# Substitutions in a minibinder against a Paenibacillus DUF1706 protein

The target is a DUF1706 domain-containing protein from Paenibacillus, and the sequence shown may be just one domain of it. Its site spans helices and loops, offering aromatic, aliphatic and polar side chains along with exposed backbone. The binder is a 93-residue minibinder that meets it mainly through β-strands.

Target sequence: MAIAGTWSIQDIISHIMGWDKSLTKTLIQIINDEQVSFQEQPDVQAFNDASVAFGRNMKPHELLNEAIAQRKQMIRKLKMVSELAFVRPFPNSPYTMENFLQQMFVLHDRHHKEQIMKALRAIR

Starting design: GSVYKKEAVVTVKDSDGNEYTLDIKLSVDEDSNGRPDDVQLDSLKRKKVSGPSAAKPVMAPAIPNDDGTATVKVAFQDDNGKLALVDATVPLS

Backbone model:
Amino acid sequence: MAIAGTWSIQDIISHIMGWDKSLTKTLIQIINDEQVSFQEQPDVQAFNDASVAFGRNMKPHELLNEAIAQRKQMIRKLKMVSELAFVRPFPNSPYTMENFLQQMFVLHDRHHKEQIMKALRAIR
Amino acid sequence: GSVYKKEAVVTVKDSDGNEYTLDIKLSVDEDSNGRPDDVQLDSLKRKKVSGPSAAKPVMAPAIPNDDGTATVKVAFQDDNGKLALVDATVPLS
Repeated sequence: MAIAGTWSIQDIISHIMGWDKSLTKTLIQIINDEQVSFQEQPDVQAFNDASVAFGRNMKPHELLNEAIAQRKQMIRKLKMVSELAFVRPFPNSPYTMENFLQQMFVLHDRHHKEQIMKALRAIR
Repeated sequence: GSVYKKEAVVTVKDSDGNEYTLDIKLSVDEDSNGRPDDVQLDSLKRKKVSGPSAAKPVMAPAIPNDDGTATVKVAFQDDNGKLALVDATVPLS
């Protein structure tokens, strides 16, 4: 069942996992004092499509387990970022990892959680 | 809920005053009262190159607001890794 557009609950989980993988890569770059990049696909649409396609190759239970594992890995890397690195502006930019996460990740993650919860209630 | 398409062309500025003109396409879901309560980004394209030409959209979450609009929060990144964050507001009706 599509929730918004053509995405199922599994597609939303895959989308979140793709974002978690991308953010995890960025966090590793920060931990290693490397130049930060946020994705390697040619555009946002291509990134979203690739994330969804990845999950469609998995059984639902396998996808859920992988998504949980990926979120745990992301949280572990986030905890490895020093306090100074977390609040230091990115090079040539007024943004920090702190306000980037607040602006770009937290609200998006919350919205998708609400989408999934609404869809699960409709099934019951 | 019903689903419909919305397209908007929005011009937004970053904190340095650089302009970005965006062609945004959304899928919109309505609740049982006919109010928009969910959105999905279908595409986002930079329509004019009137600002930093090397800056590309790298993230663009779309979030419905309570007032019948949606916010698309766009992060741009240029070839040097410089970030610019902008908010594009799209009316859903």

All structures and outcomes here are predictions from models, untested by experiment. Every substitution is made in the binder, on the current lead, meaning the best design so far.

## Trial 1: lysine 73 to tyrosine, leucine 85 to glutamine

Problem: The variant with lysine 73 to tyrosine and leucine 85 to glutamine is predicted to bind about as well as the starting design. True or false?

Solution: False; predicted binding is far worse, and the model cannot place the variant reliably. In the starting design, which remains the lead, Lys73 on strand 5 rests against target Gln103. Leu85 on strand 6 nestles among target Tyr95, Phe100, Gln103 and Met104. A polar amide probably suits that largely hydrophobic patch poorly, though either substitution could be responsible.

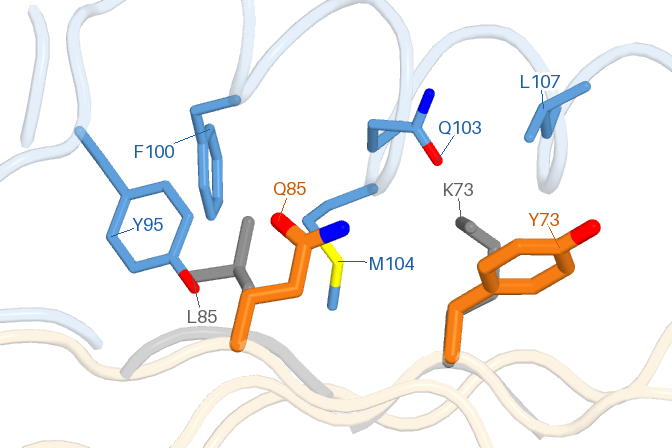
Leucine 85 to glutamine and lysine 73 to tyrosine near target Tyr95, Phe100, Gln103 and Met104, with old side chains gray, new ones orange and target residues blue. These views use one predicted model apiece and draw its polar contacts as dashes; the description keeps to bonds found in a majority of the models.

## Trial 2: aspartate 42 to serine, aspartate 79 to glutamate

Problem: With aspartate 42 to serine and aspartate 79 to glutamate, is predicted binding stronger or weaker?

Solution: Neither; it is about equal, so the lead stays. Asp42 on strand 3 hydrogen-bonds through its backbone to target Gln45, which serine only grazes. Loop position 79 brushes target Gln35 with either acid. Neither aspartate appears essential.

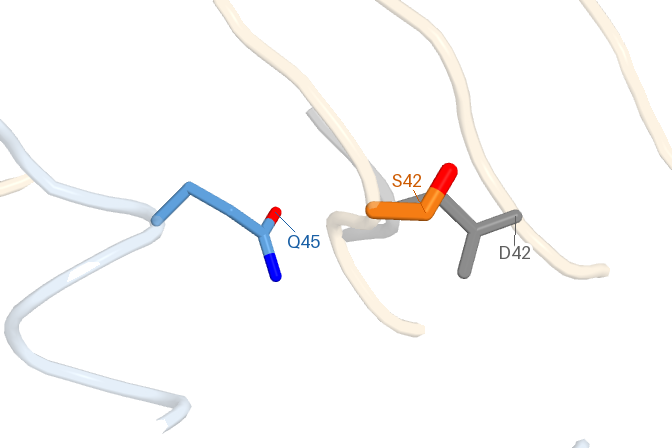
Aspartate 42 to serine beside target Gln45.

## Trial 3: aspartate 38 to leucine, glutamine 40 to tryptophan

Problem: Do aspartate 38 to leucine and glutamine 40 to tryptophan leave predicted binding unchanged?

Solution: Yes, essentially, and neither is kept. On strand 3, Asp38 hydrogen-bonds to target His111 and Gln115, whereas leucine leans on target Trp7, Ile12 and Gln115. Gln40 meets target Ala4 and Trp7, while tryptophan covers Gly5, Thr6 and Trp7. New hydrophobic contact may roughly repay the lost hydrogen bonds.

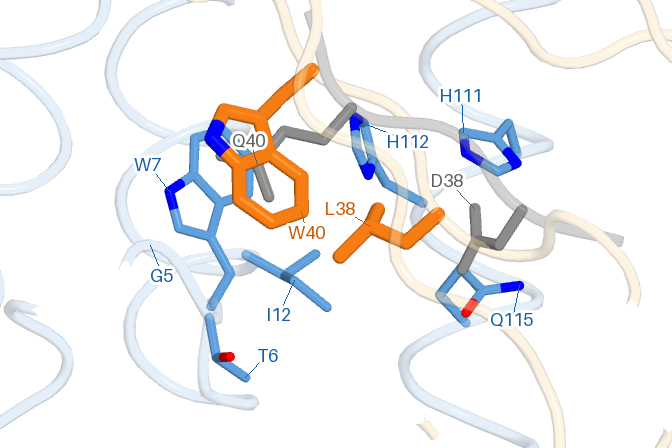
Aspartate 38 to leucine and glutamine 40 to tryptophan near target Trp7, Ile12, His111 and Gln115.

## Trial 4: serine 15 to glycine, valine 58 to isoleucine

Problem: Describe how the variant with serine 15 to glycine and valine 58 to isoleucine is predicted to bind relative to the current lead.

Solution: It is predicted to bind much as the lead does, and is set aside. Glycine gives up loop residue Ser15's faint contact with target Tyr95. On strand 4, the larger isoleucine keeps valine's contact with target Gln39 and reaches Phe38. Binder Gln77, however, loses its hydrogen bond to the target's Val36 backbone, so small gains and losses may cancel.

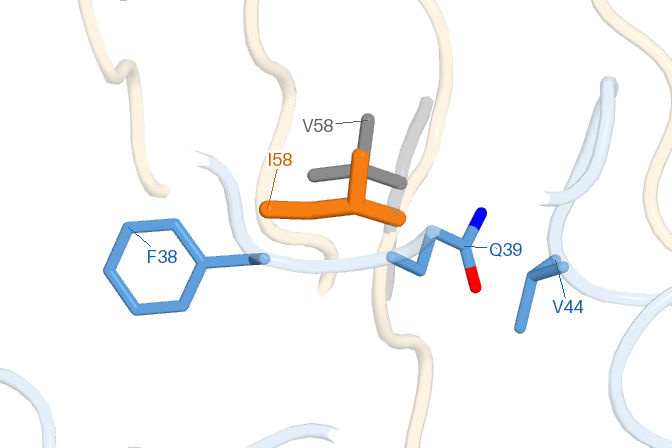
Valine 58 to isoleucine near target Phe38, Gln39 and Val44.

## Trial 5: glycine 81 to valine

Problem: The glycine 81 to valine variant and the current lead have about equal predicted binding. True or false?

Solution: False; the variant is predicted to bind worse and is dropped. Gly81 on strand 6 skims target Gln35 and Val36, and valine only skims Gln35 and Pro91. Binder Ala75 also loses contact with target Met104. A branched side chain may disturb a backbone shape that glycine allows.

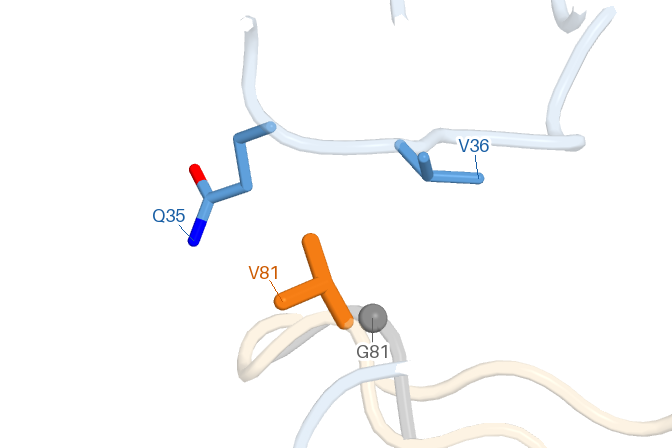
Glycine 81 to valine near target Gln35 and Val36.

## Trial 6: isoleucine 63 to tryptophan

Problem: Does isoleucine 63 to tryptophan make predicted binding stronger or weaker?

Solution: Neither; it is about equal, and isoleucine stays. Ile63 on strand 4 sits against target Leu107, and the broad tryptophan ring extends to His108 and His111. Binder Asp31 gains a salt bridge to target Lys118, while binder Gln40 leaves target Ala4. The position seems to tolerate bulk without rewarding it.

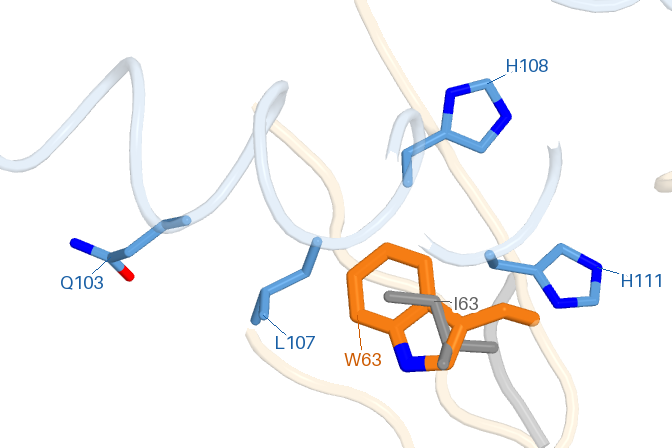
Isoleucine 63 to tryptophan near target Leu107, His108 and His111.

## Trial 7: glutamine 77 to asparagine, leucine 85 to arginine

Problem: Is predicted binding unchanged by glutamine 77 to asparagine and leucine 85 to arginine?

Solution: No, it falls sharply, with no trustworthy model of the complex, and the lead stands. Gln77 on strand 5 hydrogen-bonds to the target's Val36 backbone, which shorter asparagine might not reach. Arginine brings charge to Leu85's hydrophobic patch. Together with trial 1, this suggests that position 85 needs a nonpolar residue, although neither trial isolates it.

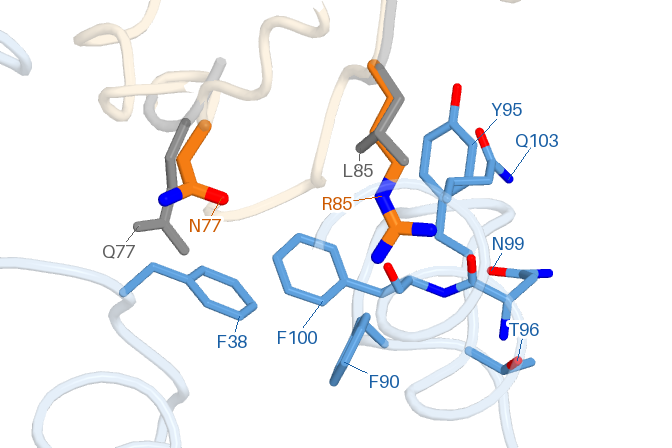
Leucine 85 to arginine and glutamine 77 to asparagine, overlaid on the lead's pose near target Phe38, Tyr95 and Phe100.

## Trial 8: aspartate 29 to valine

Problem: How does the aspartate 29 to valine variant compare with the current lead in predicted binding?

Solution: It is predicted to bind about as well, and is not adopted. Asp29 on strand 2 hardly reaches target Ile3, whereas valine settles against target Ala4. Binder Gln40 adds a hydrogen bond to the target's Thr6 backbone. These contacts near the target's N-terminus apparently add little.

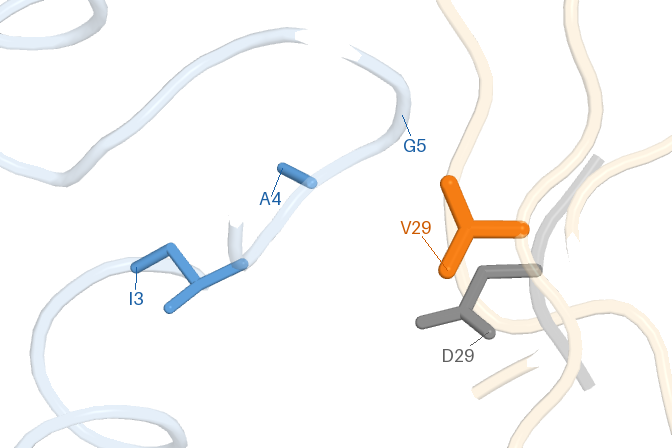
Aspartate 29 to valine near target Ile3, Ala4 and Gly5.

## Trial 9: aspartate 42 to lysine, proline 61 to threonine

Problem: Aspartate 42 to lysine with proline 61 to threonine gives about the same predicted binding as the current lead. True or false?

Solution: False; predicted binding is far better, and both substitutions enter the new lead. Lys42 only brushes target Thr6 and Gln45, losing aspartate's backbone hydrogen bond. On strand 4, Thr61 keeps proline's contacts with target Trp19 and His108 but loses Met104. Binder Ala75 and Leu85 also shed contacts, so the contacts do not explain the gain. Threonine generally suits a strand better than proline, which lacks a backbone NH, but neither substitution can be credited alone.

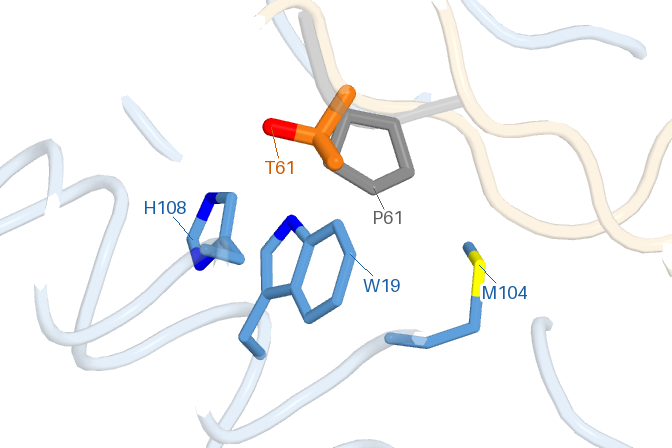
Proline 61 to threonine near target Trp19, Met104 and His108.

## Trial 10: leucine 44 to tyrosine, proline 64 to serine

Problem: Which word fits predicted binding after leucine 44 to tyrosine and proline 64 to serine: stronger or weaker?

Solution: Weaker, by a wide margin, and no dependable binding orientation emerges. In the lead, which is retained, Leu44 on strand 3 lightly touches target Val44, and Pro64 on strand 4 lies against target His111. Tyrosine may be too bulky, or serine may sacrifice proline's rigidity and nonpolar surface.

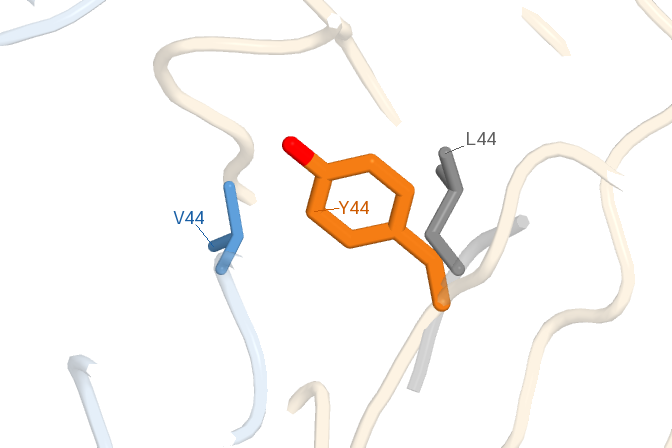
Leucine 44 to tyrosine beside target Val44.

## Trial 11: lysine 82 to aspartate

Problem: Does lysine 82 to aspartate leave predicted binding unchanged?

Solution: No, it goes down, so lysine stays. Lys82 on strand 6 lies along target Asn92. Aspartate keeps that contact and adds a hydrogen bond, while binder Gln77 gains one to the target's Phe38 backbone. These additions do not account for the decline; the charge reversal or aspartate's poor fit to strands might.

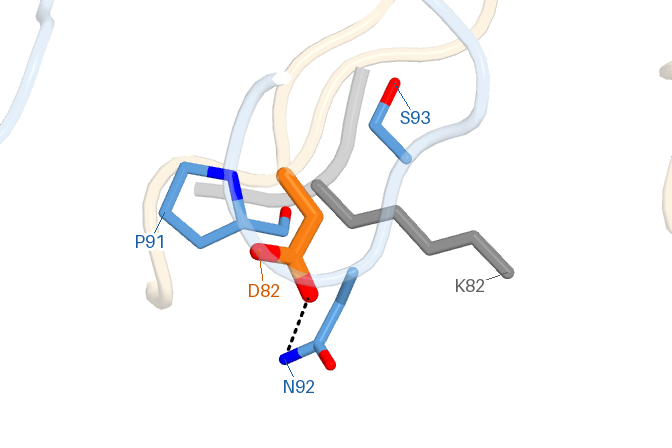
Lysine 82 to aspartate near target Pro91, Asn92 and Ser93.

## Trial 12: threonine 61 to phenylalanine, leucine 85 to phenylalanine

Problem: Describe predicted binding after threonine 61 to phenylalanine and leucine 85 to phenylalanine, relative to the current lead.

Solution: It is about the same, and the lead holds. Phe61 keeps target His108 but trades Trp19 for Met104 and Leu107. Phe85 retains leucine's contacts with target Tyr95, Gln103 and Met104, adding Asn99 and Phe100. Elsewhere, binder Lys56 gains a salt bridge to target Glu40, while binder Asp38, Met59 and Ala60 lose contacts. The tolerated ring at 85 fits a preference for hydrophobic side chains.

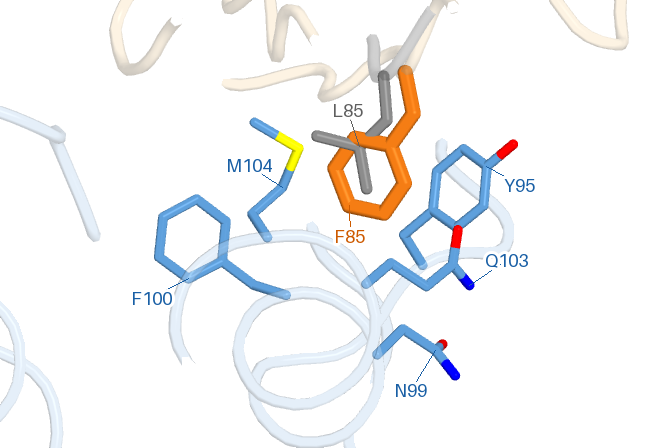
Leucine 85 to phenylalanine among target Tyr95, Asn99, Phe100, Gln103 and Met104.

## Trial 13: aspartate 37 to glutamate, leucine 83 to isoleucine

Problem: The variant with aspartate 37 to glutamate and leucine 83 to isoleucine roughly matches the current lead in predicted binding. True or false?

Solution: False; it is predicted to bind better and becomes the lead. Glu37 on strand 3 preserves the salt bridge to target Lys118. Ile83 on strand 6, like leucine, presses against target Phe38 and Phe90 and hydrogen-bonds through its backbone to Ser93. Unchanged partners leave the gain unexplained, though glutamate's reach or isoleucine's preference for strands could contribute.

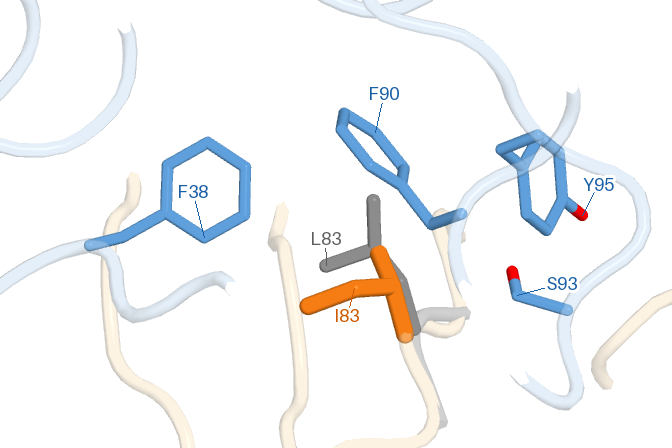
Leucine 83 to isoleucine among target Phe38, Phe90, Ser93 and Tyr95.

## Trial 14: alanine 75 to leucine

Problem: Is the alanine 75 to leucine variant's predicted binding stronger or weaker?

Solution: Stronger, and it takes the lead. Ala75 on strand 5 scarcely reaches target Phe100 and Met104. Leucine fits against both, as well as Phe38, probably filling a hydrophobic gap. Among other shifts, binder Lys73 gains a hydrogen bond to the target's Gln103 backbone, while binder Ser15 loses one to target Tyr95. As the only substitution, leucine earns the credit.

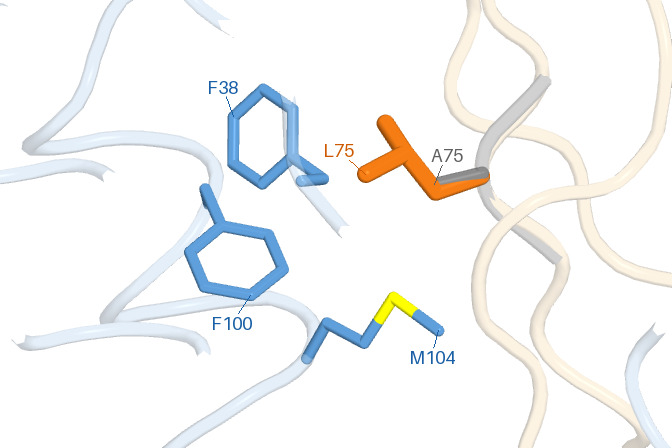
Alanine 75 to leucine among target Phe38, Phe100 and Met104.

## Trial 15: valine 3 to isoleucine, valine 74 to phenylalanine

Problem: Do valine 3 to isoleucine and valine 74 to phenylalanine leave predicted binding unchanged?

Solution: No, it drops, and both valines stay. Position 3 on strand 1 meets target Gly5 either way, and position 74 on strand 5 remains at the fringe of target Met104. The contacts offer no explanation, though the extra bulk might crowd the binder's own fold.

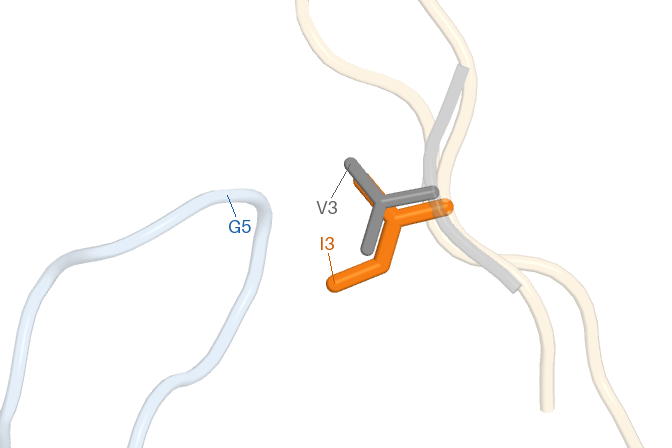
Valine 3 to isoleucine beside target Gly5.

## Trial 16: alanine 62 to phenylalanine, lysine 73 to leucine

Problem: How is the variant with alanine 62 to phenylalanine and lysine 73 to leucine predicted to bind compared with the current lead?

Solution: It is predicted to bind far more weakly, with its placement uncertain, and is discarded. Ala62 on strand 4 just grazes target His111, and a ring there might not fit. Lys73 lies along target Gln103 and Leu107 and hydrogen-bonds to the Gln103 backbone, which leucine's side chain cannot do. Trial 1 also removes this lysine, but both results involve a second substitution.

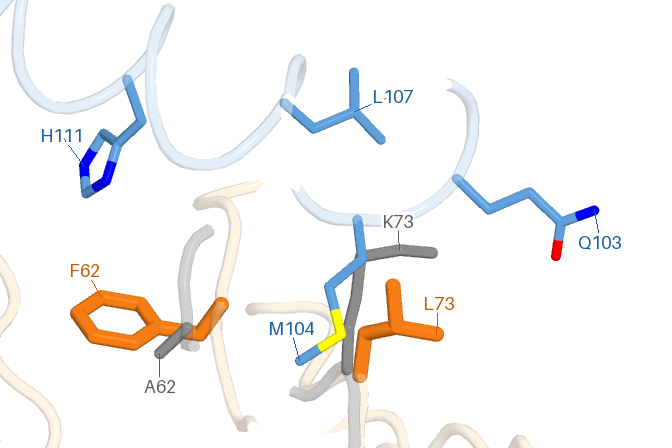
Lysine 73 to leucine and alanine 62 to phenylalanine, overlaid on the lead's pose near target Gln103, Leu107 and His111.

## The resulting design

The best design overall comes from trial 14. It carries aspartate 37 to glutamate, aspartate 42 to lysine, proline 61 to threonine, alanine 75 to leucine and leucine 83 to isoleucine. Its interface is modelled with confidence, and its predicted binding is far better than the starting design's.

Final design: GSVYKKEAVVTVKDSDGNEYTLDIKLSVDEDSNGRPEDVQLKSLKRKKVSGPSAAKPVMATAIPNDDGTATVKVLFQDDNGKIALVDATVPLS

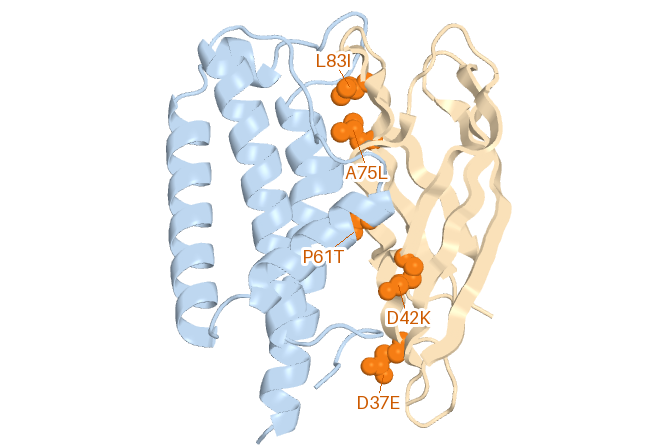
The final complex, with the target pale blue, the binder pale orange and side chains that differ from the start as orange spheres.

## What this target wants from a binder

The predictions favor a hydrophobic center, with binder Met59, Leu75, Ile83 and Leu85 covering the target surface formed by Trp19, Phe38, Phe90, Tyr95, Phe100 and Met104. Leucine over alanine at 75 is the best-isolated gain, and position 85 appears to need a nonpolar residue such as leucine or phenylalanine. Alongside, binder Thr61, Ile63 and Pro64 meet target His108, Leu107 and His111, respectively.

Around that center, the favored design places an acid at 37 against target Lys118, with Lys73 and Gln77 hydrogen-bonding to the target's backbone. Extra hydrophobic contact at binder positions 29, 38, 40, 58 and 63 brings no clear predicted benefit.

The predictions argue against valine at 81 and aspartate at 82. Less certainly, because the evidence comes from paired substitutions, they disfavor polar or charged residues at 85, replacing Lys73 or Pro64, and aromatic rings at 44, 62 or 74.